# An antibody Fv and its interface with thiosulfate sulfurtransferase

The target is thiosulfate sulfurtransferase from Magnetococcales: MLPASPHSPSNPDLHHLTAVEAYAVVQDEQVMFIDIRTEMEHYYVGHPIGVYNVPWQDYPDFAINPDFLSEVEELAQRNQHIVLICRSGHRSIDAGNFLIQHGFQRVSHVTEGFEGDKNEKHQRGLINGWRQRGLPWMQC

The starting Fv, with its heavy chain (HC) and light chain (LC) each numbered sequentially: VH: EVQLVQSGAEVKKPGASVKVSCKASGYTFTDNISHWVRQAPGQGLEWIGGIVTKIGHTIYRRKFQGRVTMTADTSTSTVYMELSSLRSEDTAVYYCARAVLHALQYWGQGTLVTVSS VL: DVQVTQSPSSLSASVGDRVTITCRSSQSLSLPNGPTFLSWYLHKPGKAPQLLIYEASKRASGVPDRFSGSGSGTDFTLTISSLQPEDFATYYCMQNLIFPSTFGQGTKVEIK

Structure prediction before any mutation:
Amino acid sequence: MLPASPHSPSNPDLHHLTAVEAYAVVQDEQVMFIDIRTEMEHYYVGHPIGVYNVPWQDYPDFAINPDFLSEVEELAQRNQHIVLICRSGHRSIDAGNFLIQHGFQRVSHVTEGFEGDKNEKHQRGLINGWRQRGLPWMQC
Amino acid sequence: EVQLVQSGAEVKKPGASVKVSCKASGYTFTDNISHWVRQAPGQGLEWIGGIVTKIGHTIYRRKFQGRVTMTADTSTSTVYMELSSLRSEDTAVYYCARAVLHALQYWGQGTLVTVSS
Amino acid sequence: DVQVTQSPSSLSASVGDRVTITCRSSQSLSLPNGPTFLSWYLHKPGKAPQLLIYEASKRASGVPDRFSGSGSGTDFTLTISSLQPEDFATYYCMQNLIFPSTFGQGTKVEIK
């Protein structure tokens, strides 16, 4: 059976989850949890426990990873629910829409990301984010 | 402010099903996970399951897996819990609750379900 | 599943007494740099449960300051510093770190 169009009225596109909602969802072993930040962010800044890392954009030039689709395909089937997380929820919108355009039927992203939004003083981790919420995470 | 209003009491026979509704009103969401909890006579509070209402993702306590179905209608701000193959030990007050910051801050008034032959 | 055990199962006390209820989790509910996923509820027959304490130690809005929570990791305590007549109820702790969420078996507090 062909997948539904990403613009079907009965199948909205990307789902937007808070970090708390995403944590509830990814406790399901059938859900694939993907950190789309760079490898350096994943290791040195830290990452959610249980996440696989597939960078959407990568060092040194921060270009879109030409292998992004094939790397996600190694982890998840088209009918499997994927939850994406990035730094603050922006890259995951682009990556999530890309996956939907390539036939993934259920894609969600963490709106507040891992580190969250910057405050008035340009500091992350003080307003929102997976880590600010105290959800399970680790670093190198 | 936030109110959770549940459907009325039900009397059922063993083997039947019951569907309880929980409508939110007066509403500002700060958390999107709805929970169902019950208390049988002389017993403590027992968590049944939860639903992430935005996407319909459900988590059930193993004891209820296969007999419980939770659904949400976001257009009416209503969640439902259906429990099938009822037994007399399912007689209980059933509560819906909604979490804020990982705790169940808002509770429905409760729905008594009585299962008797 | 995370097991949560309360002690005692019941107690009797007089108005003005200090009451202490304990809750023990089979695994840590505290995370590095994060909240503790343990909450306390008051439940009276015929009424919905009422949130008292969240994140182990924070009072919910409108809860009198005679109620306090403490603890981390696996061991938690609810304290009522001066028991009032309206505090006759059953008290529950609940963990919400790992699904399925689990309640303690409850502690019935009776006024002498």
């Amino acid at each position: 059976m062909l997948p539904a169009s990403p613009h079907s009225p009965s199948n909205p596109d990307l789902h937007h989850l808070t970090a708390v909602e995403a944590y509830a969802v990814v406790q399901d072993e059938q859900v694939m949890f993907i950190d789309i930040r760079t490898e350096m962010e994943h290791y040195y800044v830290g990452h959610p426990i249980g996440v696989y890392n597939v960078p959407w954009q990568d060092y040194p030039d921060f270009a879109i990873n030409p292998d992004f689709l094939s790397e996600v395909e190694e982890l998840a089937q088209r009918n499997q629910h994927i939850v994406l997380i990035c730094r603050s929820g922006h890259r995951s919108i682009d990556a999530g829409n890309f996956l939907i355009q390539h036939g993934f039927q259920r894609v969600s992203h963490v709106t507040e990301g891992f580190e969250g939004d910057k405050n008035e003083k340009h500091q992350r981790g003080l307003i929102n984010g997976w880590r600010q919420r105290g959800l399970p995470w680790m670093q190198c | 402010e936030v109110q959770l209003v549940q459907s009325g009491a039900e009397v059922k026979k063993p083997g039947a099903s019951v569907k309880v509704s929980c409508k939110a009103s007066g509403y500002t969401f700060t958390d999107n996970i709805s929970h169902w909890v019950r208390q049988a006579p002389g017993q403590g509070l027992e968590w049944i399951g939860g639903i992430v209402t935005k996407i319909g993702h459900t988590i059930y306590r193993r004891k209820f897996q296969g007999r419980v179905t939770m659904t949400a209608d976001t257009s009416t701000s209503t969640v439902y819990m259906e429990l099938s193959s009822l037994r007399s030990e399912d007689t209980a007050v059933y509560y819906c609750a909604r979490a804020v910051l990982h705790a169940l801050q808002y509770w429905g008034q409760g729905t008594l379900v009585t299962v008797s032959s | 599943d995370v097991q949560v055990t309360q002690s005692p199962s019941s107690l009797s006390a007089s108005v003005g007494d200090r009451v202490t209820i304990t809750c023990r989790s089979s695994q840590s509910l505290s995370l590095p740099n994060g909240p503790t996923f343990l909450s306390w509820y008051l439940h009276k027959p015929g009424k919905a449960p009422q949130l008292l304490i969240y994140e182990a130690s924070k009072r919910a809005s409108g809860v009198p300051d005679r109620f306090s929570g403490s603890g981390s990791g696996t061991d938690f305590t609810l304290t009522i510093s001066s028991l009032q007549p309206e505090d006759f109820a059953t008290y529950y702790c609940m963990q919400n770190l790992i699904f399925p969420s689990t309640f303690g078996q409850g502690t019935k507090v009776e006024i002498k």

All structures and outcomes here are predictions from a structural model, plausible but untested by experiment.

## The HC CDR2 loop

The first mutant changes K to Q at HC position 54. The lysine lies against target E21, forms a salt bridge with it, and hydrogen bonds to the backbone of target H16. Of the two, the starting design and the mutant, neither is predicted to be the clearly better binder. The glutamine only grazes both partners, while HC N32 gains a backbone hydrogen bond to target E21, which may offset the loss. The starting sequence remains the working design.

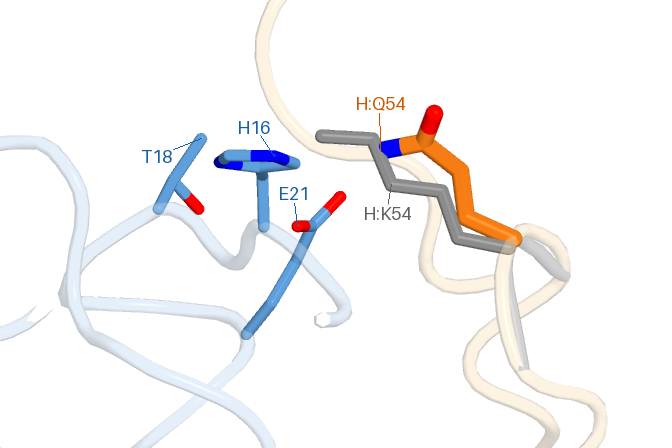
K to Q at HC position 54, with the old side chain gray, the new one orange, and target H16, T18 and E21 blue. The close-ups each come from a single predicted structure, whose polar contacts are dashed; the description keeps to bonds found in a majority of the models.

Next comes V to K at HC position 52, where the valine rests against target E21 and V25. With lysine in place, the target is predicted to be engaged far worse than by the working design. The model finds no reliable pose, so there are no new contacts to read. A long, charged side chain probably fits poorly this close to the target helix.

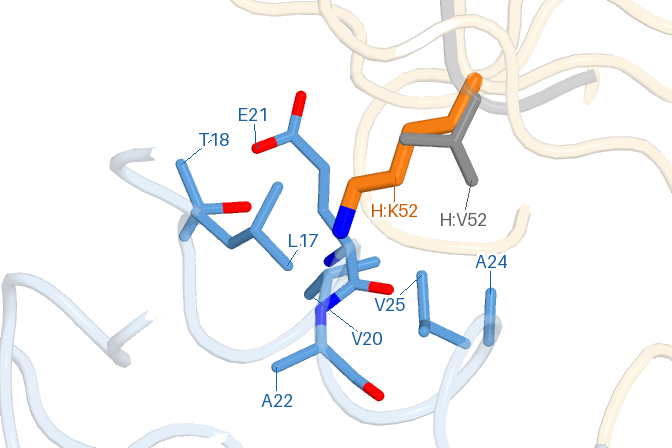
V to K at HC position 52, overlaid on the working design's pose, with target L17, T18, V20, E21, A22, A24 and V25.

V to I at HC position 52 adds one carbon to the same contact with target E21 and V25. Should it be adopted, the target is expected to be held far more weakly. Again the binding pose is uncertain. Isoleucine shares valine's branching and nonpolar character, so the likely problem is lack of room.

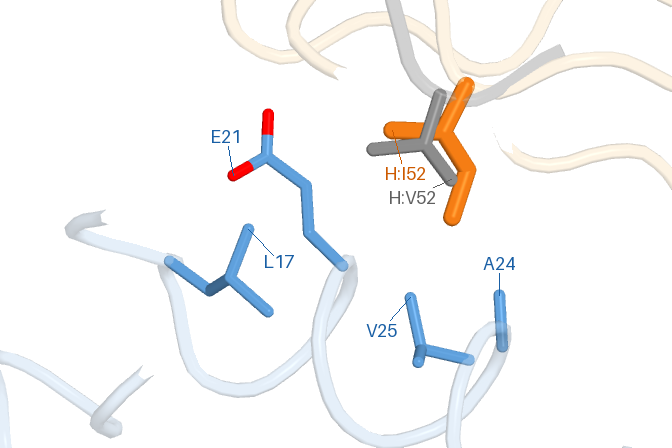
V to I at HC position 52, with target L17, E21, A24 and V25.

I to P at HC position 55 replaces a residue that leans on target H15 and L17 and makes a backbone hydrogen bond to target R106. The predicted outcome, compared with the working design, is a large loss. The binder shifts, bringing the proline against target Y23 and Q27, and HC K54 loses its hydrogen bond and salt bridge. Proline restricts the backbone and offers less nonpolar surface, and either could unseat the loop.

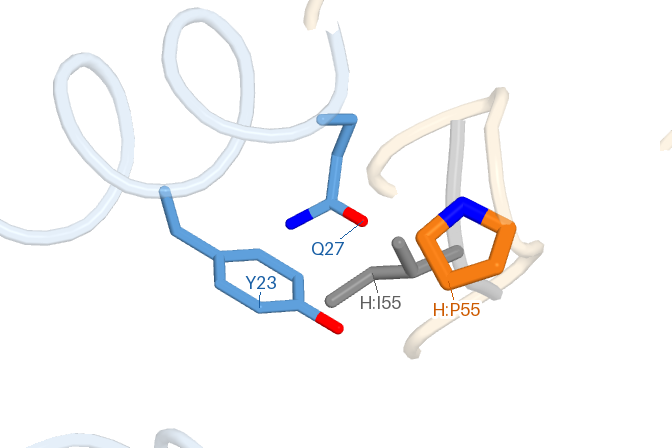
I to P at HC position 55, with the earlier binder overlaid on the new pose, beside target Y23 and Q27.

## LC CDR1, LC CDR3 and the helix contact

P to E at LC position 35 alters a residue that sits against target G134. Between the working design and this mutant, the better predicted binder is the working design, by far. No dependable pose emerges. Proline may hold the loop in shape, and a target glycine has no side chain to complement glutamate's charge.

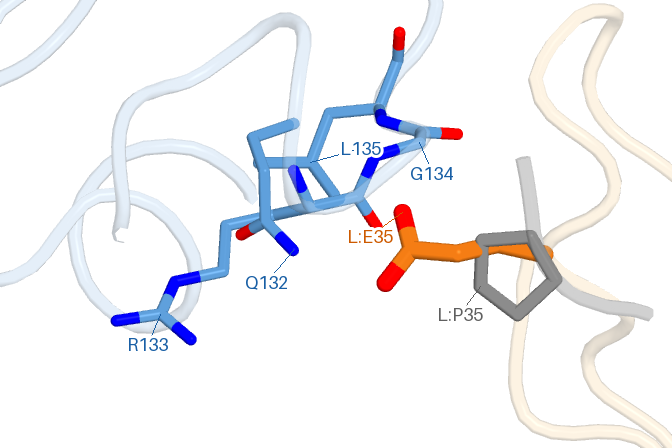
P to E at LC position 35, overlaid on the working design's pose, with target Q132, R133, G134 and L135.

F to S at LC position 99 replaces a residue that touches target A24 and Q27 and makes a backbone hydrogen bond to the latter. With serine in place, the modelled target is engaged about as well as before. Serine keeps both interactions with Q27 but loses A24, and HC N32 gains a backbone hydrogen bond to target E21. The aromatic ring thus seems dispensable, though the working design keeps it.

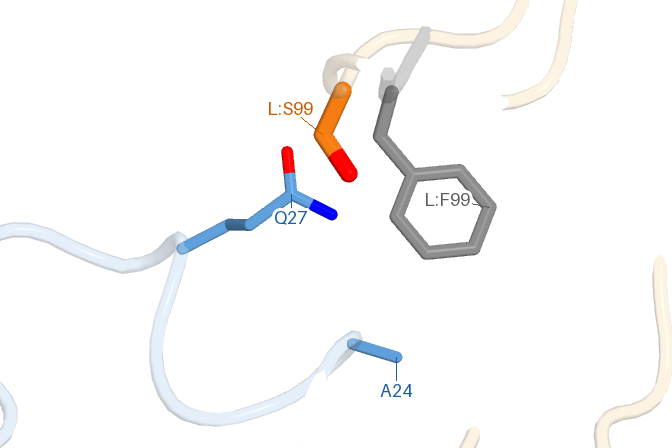
F to S at LC position 99, with target A24 and Q27.

V to N at HC position 52 returns to the valine facing target E21 and V25. Were it adopted, the predicted hold on the target would be much weaker. The model cannot place this mutant with confidence. Asparagine's amide is costly to bury without hydrogen bond partners, and the three substitutions together suggest that this site needs both small size and nonpolar character.

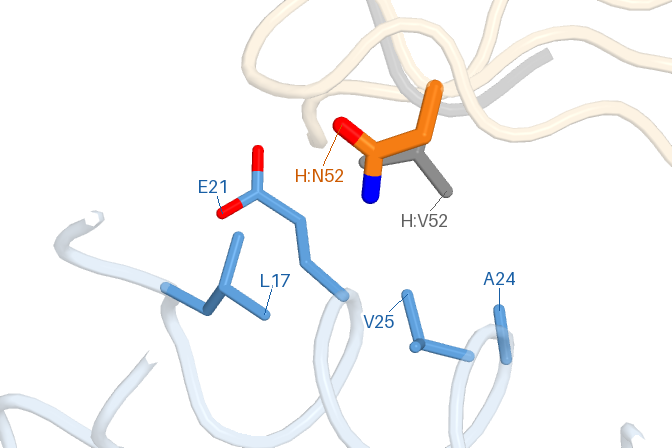
V to N at HC position 52, overlaid on the working design's pose, with target L17, E21, A24 and V25.

G to A at LC position 34 adds a methyl group to a residue that only brushes target G134. Set against the working design, the computed binding outcome is a gain. The alanine settles on target P136, while LC P32 now meets target I49 and M138 and forms a hydrogen bond between its backbone and that of target W137. The methyl probably fills a small gap and steadies the loop, since alanine is less flexible than glycine. This mutant becomes the working design.

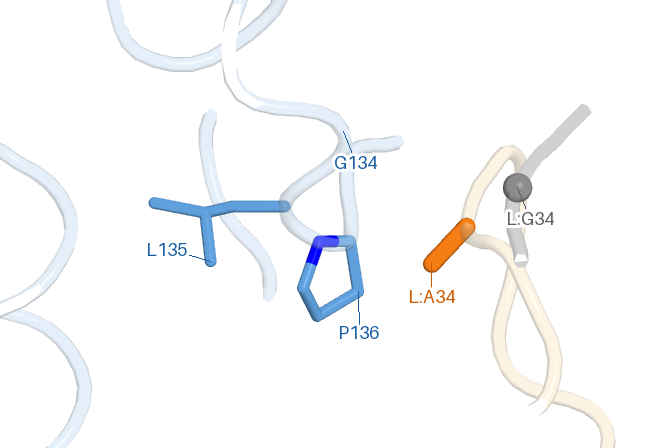
G to A at LC position 34, with the earlier binder overlaid on the new pose, beside target G134, L135 and P136.

## The CDR1 loops of both chains

D to Y at HC position 31 replaces an aspartate in marginal contact with target E21. Of the pair, the working design is predicted to bind much better than the mutant. The tyrosine finds no consistent partner, although HC N32 and HC K54 pick up packing against target E21. These contacts do not explain so large a loss.

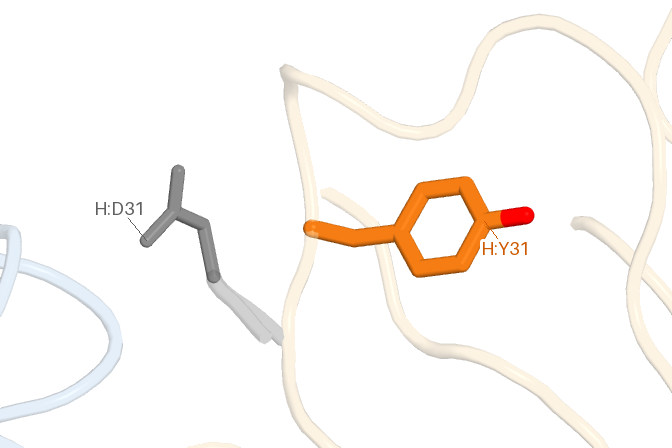
D to Y at HC position 31, with the earlier binder overlaid on the new pose and no target residue near enough to draw.

D to N at HC position 31 keeps the shape of that aspartate at the fringe of target E21 but removes its charge. With asparagine there, predicted engagement is far poorer than with the working design. No trustworthy pose results. Both substitutions remove a carboxylate, which suggests that the charge matters, perhaps for loop shape, even where direct contact looks slight.

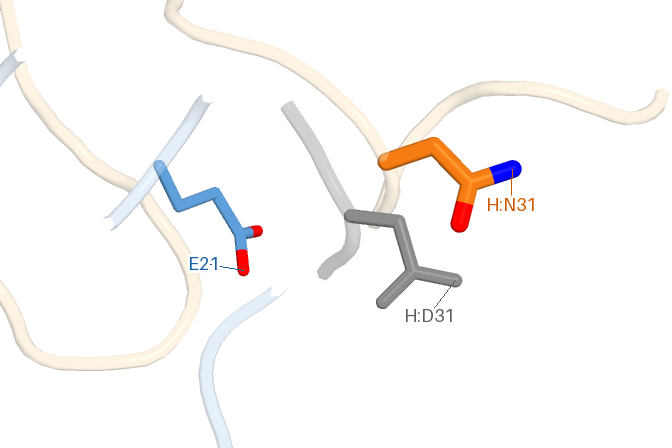
D to N at HC position 31, with target E21.

A to F at LC position 34 enlarges the residue resting on target P136. If it is adopted, the target is expected to be held much more loosely. The model settles on no clear arrangement. With glycine also ranking below alanine, the site appears to have room for a methyl group but not a ring, and alanine stays.

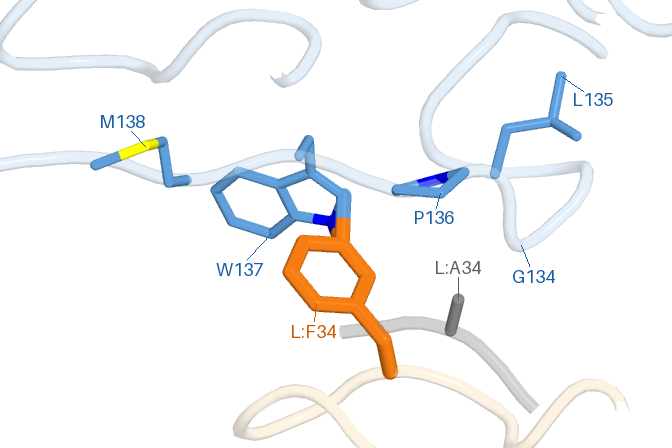
A to F at LC position 34, with target G134, L135, P136, W137 and M138.

## The HC loops around target V20 and E21

A to Q at HC position 99, in CDR3, lengthens a residue that has no stable contact with the target. Relative to the working design, the predicted result is a gain in binding. The glutamine just reaches target V20, and HC I33 gains packing against target E21, but LC P32 loses its contacts with target I49, W137 and M138. Glutamine may help seat the HC against the helix, though these mixed changes do not clearly explain the gain. The substitution joins LC A34 in the working design.

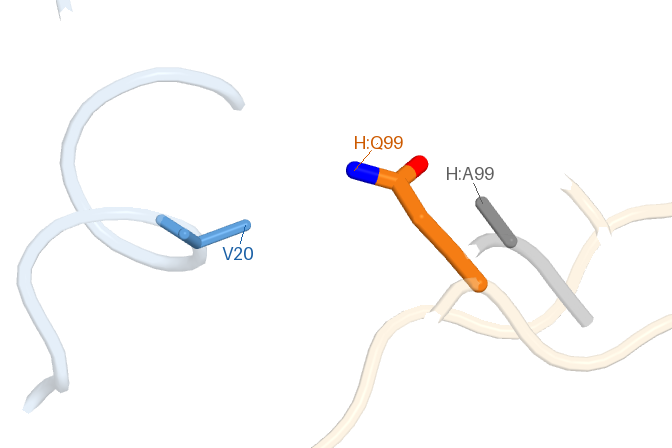
A to Q at HC position 99, with target V20.

I to N at HC position 33 changes a side chain lying across target V20 and E21. Of the working design and the mutant, the stronger predicted binder is the working design. Asparagine still touches E21 but loses V20, probably because a polar amide is a poor partner for valine's methyl groups. Isoleucine is retained.

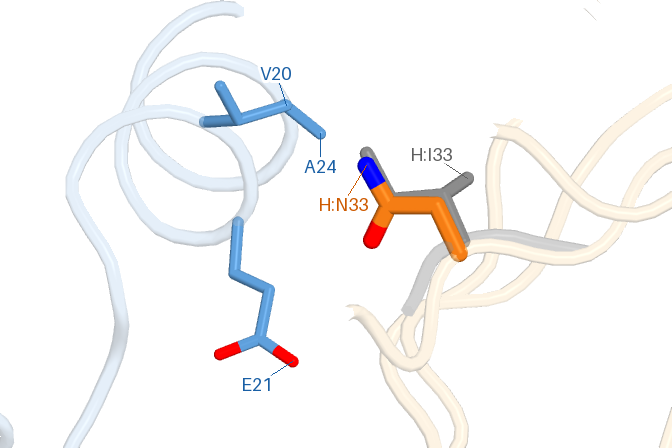
I to N at HC position 33, with target V20, E21 and A24.

K to T at HC position 54 replaces the lysine that hydrogen bonds to the target H16 backbone and forms a salt bridge with target E21. With threonine in place, the target is predicted to be engaged better than by the working design. Threonine nestles against target L17 and hydrogen bonds to E21. Across the interface, LC P32 recovers its contact with target I49 and its backbone bond with target W137, and LC N33 gains a hydrogen bond to the W137 backbone.

Glutamine gives up the salt bridge at little apparent cost, so the charge seems optional. Threonine's advantage may lie in carrying a hydroxyl and a methyl on one short side chain, which suits the adjacent polar and nonpolar partners. It is carried forward.

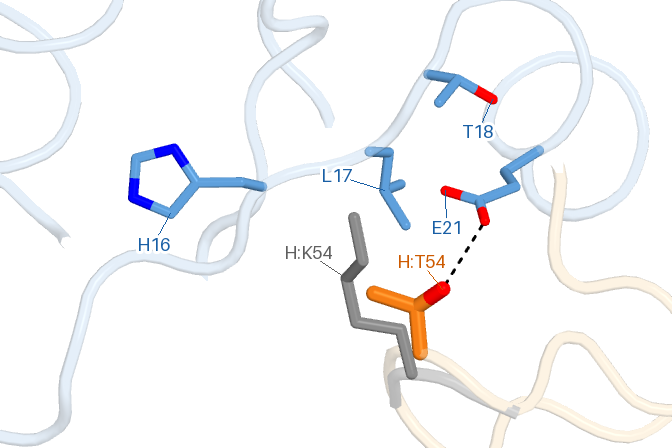
K to T at HC position 54, with target H16, L17, T18 and E21.

## The whole interface

The best design combines G to A at LC position 34, A to Q at HC position 99 and K to T at HC position 54. It is predicted to bind far better than the starting design, and its interface is modelled with confidence.

Its sequence: VH: EVQLVQSGAEVKKPGASVKVSCKASGYTFTDNISHWVRQAPGQGLEWIGGIVTTIGHTIYRRKFQGRVTMTADTSTSTVYMELSSLRSEDTAVYYCARQVLHALQYWGQGTLVTVSS VL: DVQVTQSPSSLSASVGDRVTITCRSSQSLSLPNAPTFLSWYLHKPGKAPQLLIYEASKRASGVPDRFSGSGSGTDFTLTISSLQPEDFATYYCMQNLIFPSTFGQGTKVEIK

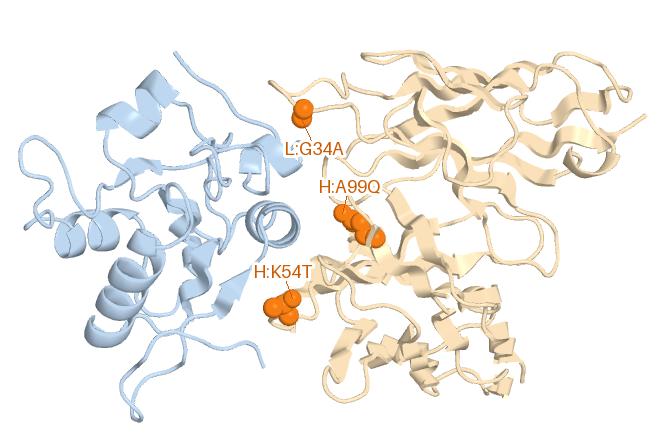
The whole final complex, with the target pale blue, the binder pale orange, and side chains that differ from the start as orange spheres.

The predictions favor a close fit along the target helix that carries V20, E21 and V25. They prefer a small nonpolar valine at HC position 52, a hydrophobic isoleucine at HC position 33, and a short hydrogen bonding threonine at HC position 54. Glutamine is preferred to alanine at HC position 99, for unclear reasons. HC position 31 favors aspartate, which in the final model hydrogen bonds to target T18 and touches target V20, while HC I55 supplies nonpolar contact with target H15 and L17.

Along the target loop from G134 to M138, the predictions favor a compact LC CDR1, with alanine at position 34 and proline at position 35, beside LC P32 and N33, which bond to the target backbone. LC position 99 accepts either phenylalanine or serine, both keeping the backbone bond to target Q27. HC H57, HC H102, LC L31 and LC L97 also contact the target, but their preferences are untested.

The changes to avoid, according to these predictions, are added bulk or polarity at HC position 52, a polar amide at HC position 33, loss of the carboxylate at HC position 31, proline at HC position 55, a large ring at LC position 34, and glutamate at LC position 35.